Side-chain swaps in a minibinder against a DUF1064 domain-containing protein

The target is a DUF1064 domain-containing protein from Bacteroidota.

Target sequence: MTYNKKYFSNKRTNKFNAKKTEYNGRYYDSILEANYAEQLDWRIKAGEIKEVIPQYKISIDVDSVHIANYYMDFKVILSDGTIEMHEVKGMETPLWRMKWRLSIALNPDWKFVLIK

Starting minibinder: EEEEEEEMEKKFKKNMKKFKKAIKIFEKIFEAIEGEDEDEKLKKALKILLKMLKKIAEEAYKEGDEEELEEIIKILNAFVRLAKRYAKRRKKQ

This is the structural model for those sequences.
Amino acid sequence: MTYNKKYFSNKRTNKFNAKKTEYNGRYYDSILEANYAEQLDWRIKAGEIKEVIPQYKISIDVDSVHIANYYMDFKVILSDGTIEMHEVKGMETPLWRMKWRLSIALNPDWKFVLIK
Amino acid sequence: EEEEEEEMEKKFKKNMKKFKKAIKIFEKIFEAIEGEDEDEKLKKALKILLKMLKKIAEEAYKEGDEEELEEIIKILNAFVRLAKRYAKRRKKQ
């Protein structure tokens, strides 16, 4: 047996310790994401944003072949109809970066915004 | 607890075997479409993506992240299907 018992145990603990933060009846993956949702709500009230869709699923498809799904933190539709995809990023993994870059390349009409 | 670890290790090794097999198939298909000028940029992009997928899988293996490894295998299989589609288009020409 070549793997570490502590290693697998830590992995489960890390997944369970990903705490949710509540804002306005929704649970977000981090306090930073929840704070950003509040900022977006104020921009809706100010008339800058028409609609915000949290956890928007982007289907990454190439030539009708499904590659993966990417769940964007927020899809933001501005009052002028411009579509923006906002990601509040806490941790950047190689898998996330691949999905992020594929999503940008496949959707040139959308603006992608990384919030750090 | 010990039974759970053995089951996870067995599943993890099985998934790594599946990943290696899919890489082999993709490399064969990629070589078959190599040499067409119109797909040169696509071939380069697929090579880069394959390198990224191999690196991501190696990290997932080292960290014991079975869920990430399973997702990487699904993504690789999707790229294999894409490569097969392009190889089929070449035969029609």

All structures and outcomes here are computer predictions, with no experimental check.

In round one, the R85N variant was predicted to bind about as well as the starting design. Arg85, in the binder's third helix, had formed a salt bridge with target Asp63 and a hydrogen bond to its backbone. The shorter, neutral asparagine only grazed target Val65, and binder Glu4 also lost its salt bridge to target Arg12. These links seemed dispensable, and the starting design stayed.

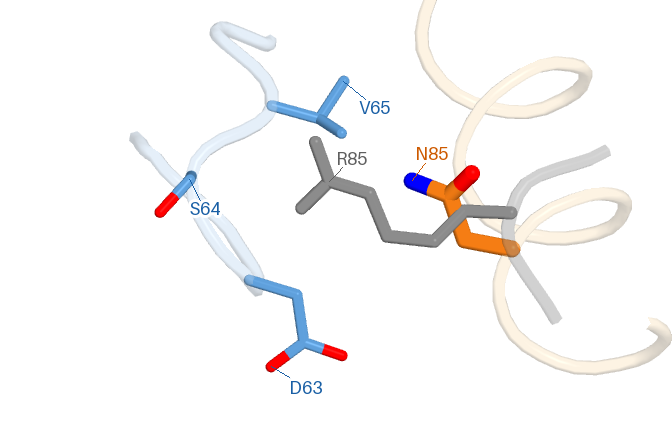
R85N near target Asp63, Ser64 and Val65, with the old side chain gray, the new one orange and target residues blue. These views use one predicted model apiece and draw its polar contacts as dashes; the discussion ignores those that don't recur across predictions.

Under E5R/L82M/R85A, predicted affinity went down sharply. Glu5 in the binder's first helix had rested against target Lys5, and Leu82 in the third against target Val62 and Val65. The variant could not be placed reliably on the target. Since replacing Arg85 had been tolerated once, the charge reversal or the altered hydrophobic fit may have mattered more, but neither was tested alone.

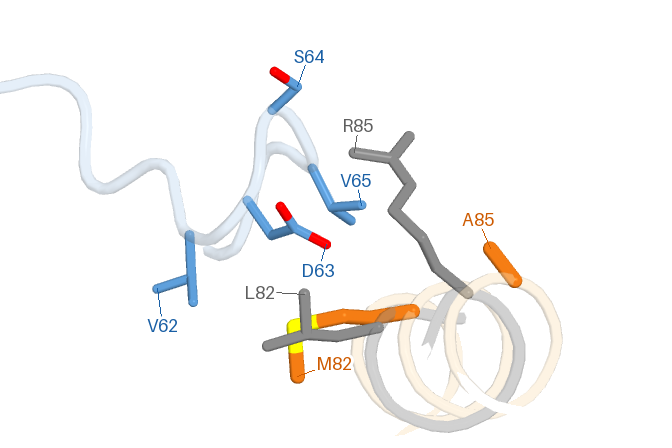
L82M and R85A beside target Val62, Asp63, Ser64 and Val65.

As for E71D, the binder ended up binding far worse in the prediction. Glu71, on its third helix, had formed a salt bridge with target Lys99. Aspartate keeps the charge but is one carbon shorter and less comfortable in a helix. No trustworthy complex emerged, so lost reach is only a plausible explanation.

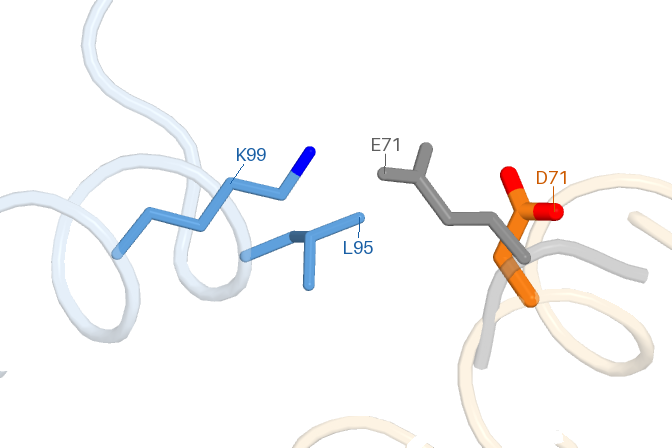
E71D with target Leu95 and Lys99.

The A78L substitution greatly reduced predicted affinity. Ala78, also on the binder's third helix, had sat against target Ile67, and with leucine the binding position became uncertain. A methyl group may be all that fits there.

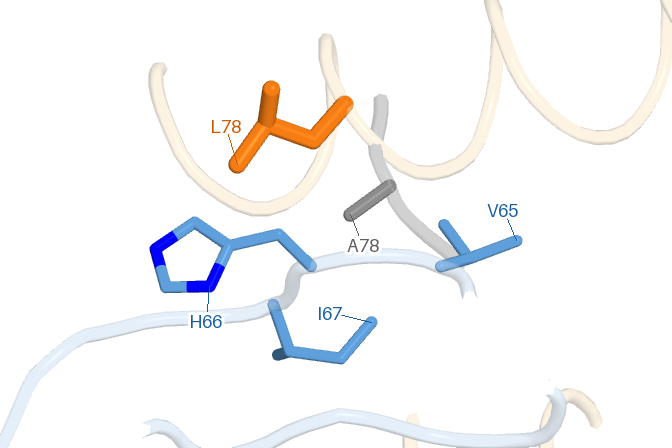
A78L next to target Val65, His66 and Ile67.

Against the target, E71Q/F79M/R81E made for a worse predicted binder, with no dependable placement. These third-helix swaps removed the charge that paired with target Lys99, took an aromatic ring away from target Ile67, and reversed a charge that had brushed target Val65 and His66. Any of them could have contributed.

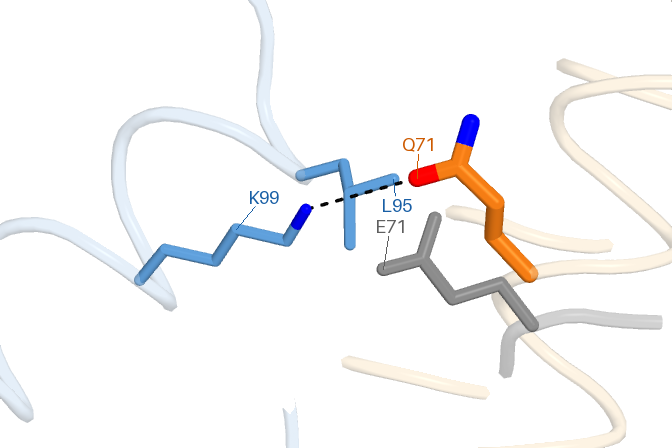
E71Q with target Leu95 and Lys99.

When the binder took on E1D/L82Q/R89W, its modelled engagement was severely impaired. Binder Glu1 had no lasting contact, Leu82 had covered target Val62 and Val65, and Arg89 had paired with target Asp63. Polar glutamine is a poor match for two valines, and tryptophan cannot form a salt bridge, but the uncertain structure left the cause open.

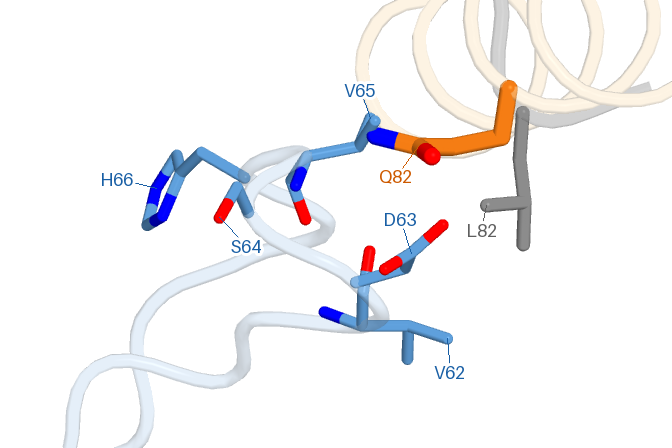
L82Q near target residues Val62 through His66, with the variant laid onto the earlier design's pose.

The K62Q variant was no different in predicted binding from the best design so far, still the starting one. Lys62, in the loop between the binder's second and third helices, had made a backbone hydrogen bond to target Tyr7. Glutamine held no stable contact, and binder Glu4 again let go of target Arg12. Neither link appeared to count for much, and the swap was dropped.

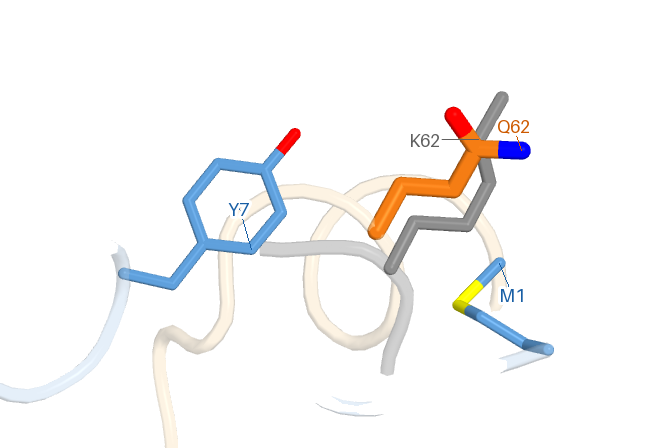
K62Q with target Met1 and Tyr7.

Under E4Q, predicted affinity held steady. Neutralizing this first-helix residue removed its salt bridge to target Arg12, and the binder shifted on the target. This again suggested that the pair was optional, and the starting design remained.

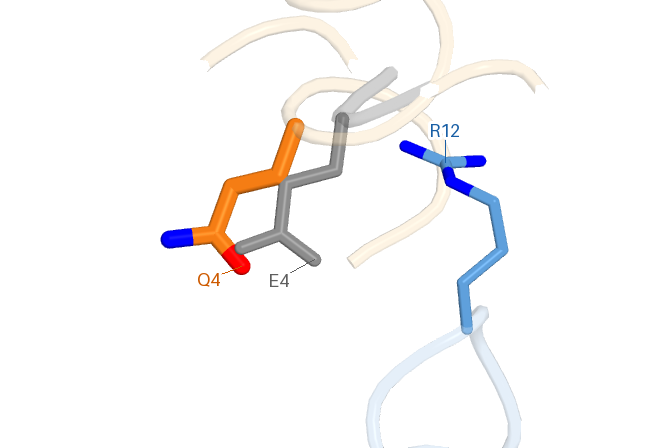
E4Q with target Arg12.

As for A78H, the binder ended up with worse predicted binding and no reliable position. Histidine put a polar ring where alanine had met target Ile67. Although chemically unlike leucine, it is also much larger than alanine, which fits the idea of limited room.

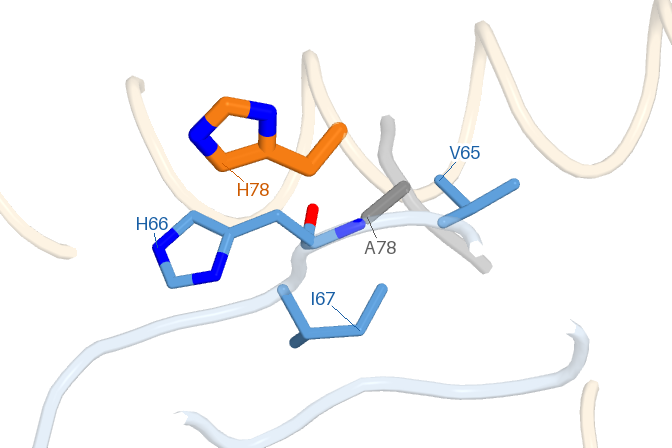
A78H next to target Val65, His66 and Ile67.

The E5D/L49F/A78V combination reduced predicted affinity heavily, leaving the complex unresolved. It shortened the side chain by target Lys5, enlarged second-helix Leu49 where it met target Met98, and put a branched residue against target Ile67. Crowding at binder position 78 would agree with the earlier rounds, though the other swaps could share the blame.

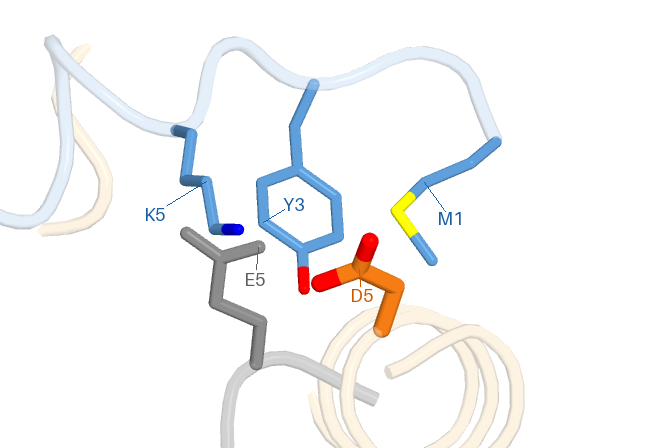
E5D near target Met1, Tyr3 and Lys5, with the variant laid onto the earlier design's pose.

Against the target, G64I made for a better predicted binder. Gly64, in the loop between the binder's second and third helices, had only skimmed target Tyr7 and Phe8. Isoleucine settled against target Pro94, and the binder shifted. Its Lys41 gained contact with target Leu106, and its Met52 with target Arg97 and Arg101. Meanwhile, binder Glu4, Glu9 and Ile56 lost contact with target Arg12, Tyr3 and Leu95, respectively. The added hydrophobic side chain may have favored seating the second helix along the target's helix. This became the best design so far.

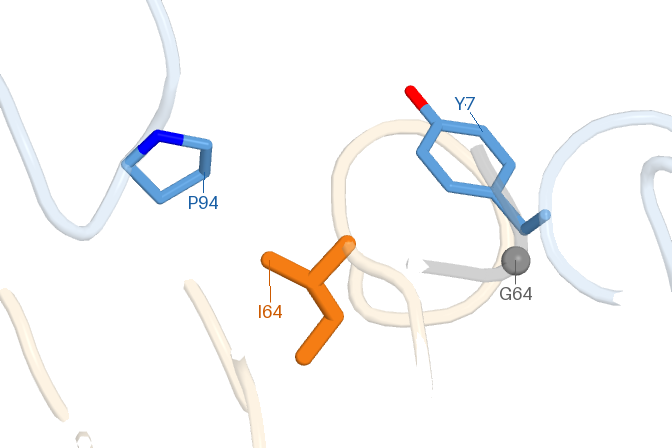
G64I with target Tyr7 and Pro94, with the old binder laid onto the new pose.

With M8D added to that design, engagement was predicted to be impaired. Met8 in the binder's first helix had by then only a faint contact with target Phe8, and aspartate had none that lasted. So small a loss hardly explains the result, though aspartate may have unsettled the helix.

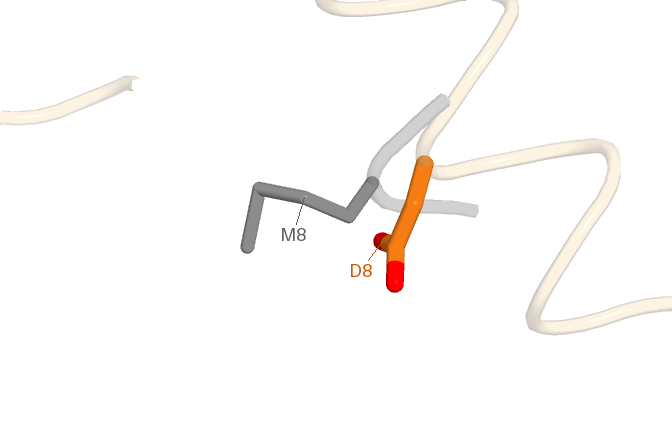
M8D, with the old binder laid onto the new pose and no target residue close enough to draw.

The M52I variant was a weaker predicted binder than the G64I design. From the second helix, Met52 had spanned target Arg97, Met98 and Arg101, whereas isoleucine reached only Met98. New contacts from binder Phe12 to target Tyr3 and binder Tyr61 to target Met1 did not compensate. Methionine's long, flexible chain probably suited this surface better than a shorter, branched one.

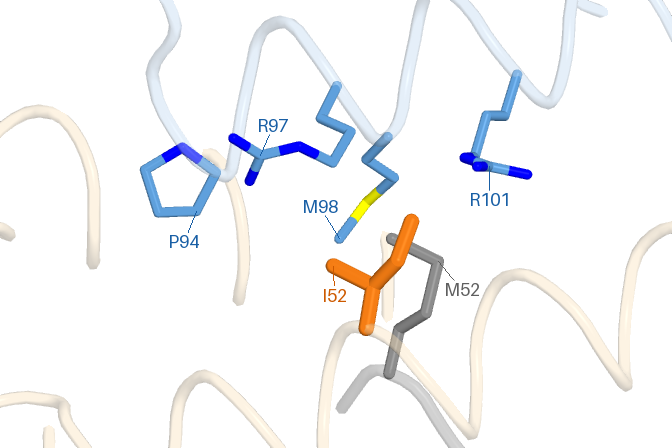
M52I with target Pro94, Arg97, Met98 and Arg101.

Under K51D, predicted affinity went up. Neither side chain at this second-helix position held a lasting target contact, although binder Ile48 gained one with target Leu102 and binder Met52 lost its own with target Arg101. The contacts do not clearly explain the gain, but an acid may be more welcome than lysine near this arginine-bearing target helix. The swap was kept alongside G64I.

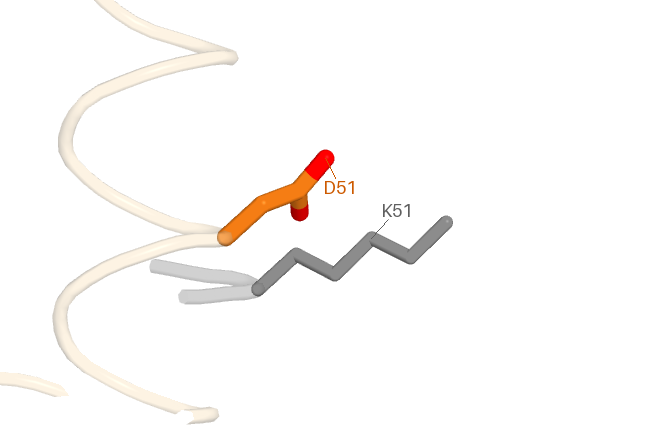
K51D, with no target residue close enough to draw.

As for L42Y/K62R/R89M, the binder ended up binding worse in the model. Tyr42 on its second helix lay more fully against target Val62 and Asp63 than leucine had, Arg62 brushed target Tyr7, and binder Leu53 picked up target Met98. However, Met89 gave up the salt bridge to target Asp63. That loss or the bulkier tyrosine may have outweighed the added contacts, and the set was dropped.

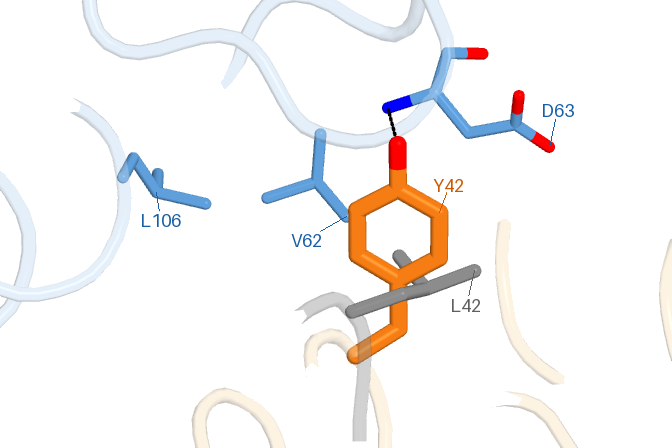
L42Y with target Val62, Asp63 and Leu106.

The E6D/K41R/K55E combination enhanced predicted affinity over the G64I/K51D design and was kept. Binder position 6 still had no stable contact, and Arg41 lay against target Leu106 as lysine had. On the second helix, Glu55 replaced an unengaged lysine, touching target Pro94 and forming a salt bridge with target Arg97. Binder Phe79 also gained target Met98. The new charge pair is the most obvious explanation, but K55E was never isolated.

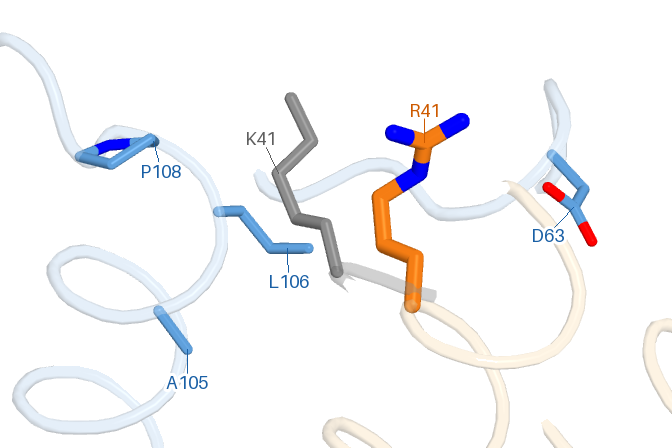
K41R with target Asp63, Ala105, Leu106 and Pro108.

The best design overall carried E6D/K41R/K51D/K55E/G64I. It was predicted to bind far better than the start, with a confidently modelled interface in which binder Asp51 now paired with target Arg101.

Final sequence: EEEEEDEMEKKFKKNMKKFKKAIKIFEKIFEAIEGEDEDERLKKALKILLDMLKEIAEEAYKEIDEEELEEIIKILNAFVRLAKRYAKRRKKQ

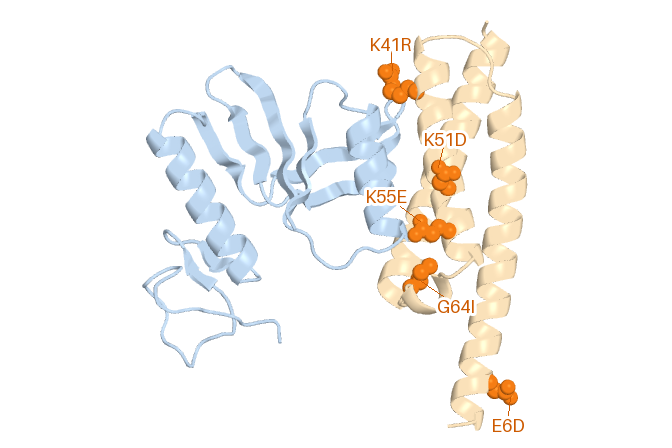
The whole final complex, with the target pale blue, the binder pale orange and side chains that differ from the start as orange spheres.

For this target, the predictions favor a hydrophobic face built from the binder's second and third helices. Binder Ile48, Leu49, Met52, Ile56, Ile72, Ile75 and Phe79 together covered target Pro94, Leu95, Met98 and Leu102, with flexible methionine preferred over isoleucine at 52. Along the target's strands, binder Ile75, Ala78 and Phe79 met Ile67, and Leu82 met Val62 and Val65. Isoleucine was favored over glycine at binder position 64, although its Pro94 contact was not among those of the final interface.

Around that core, the predictions favor acids at binder positions 51, 55 and 71, facing target Arg101, Arg97 and Lys99. They argue against enlarging Ala78, shortening Glu71 or putting aspartate at binder position 8. Keeping Leu82 looks prudent, though it was only changed along with other residues. The starting design's polar links from Glu4, Lys62 and Arg85 could each be given up with little predicted effect.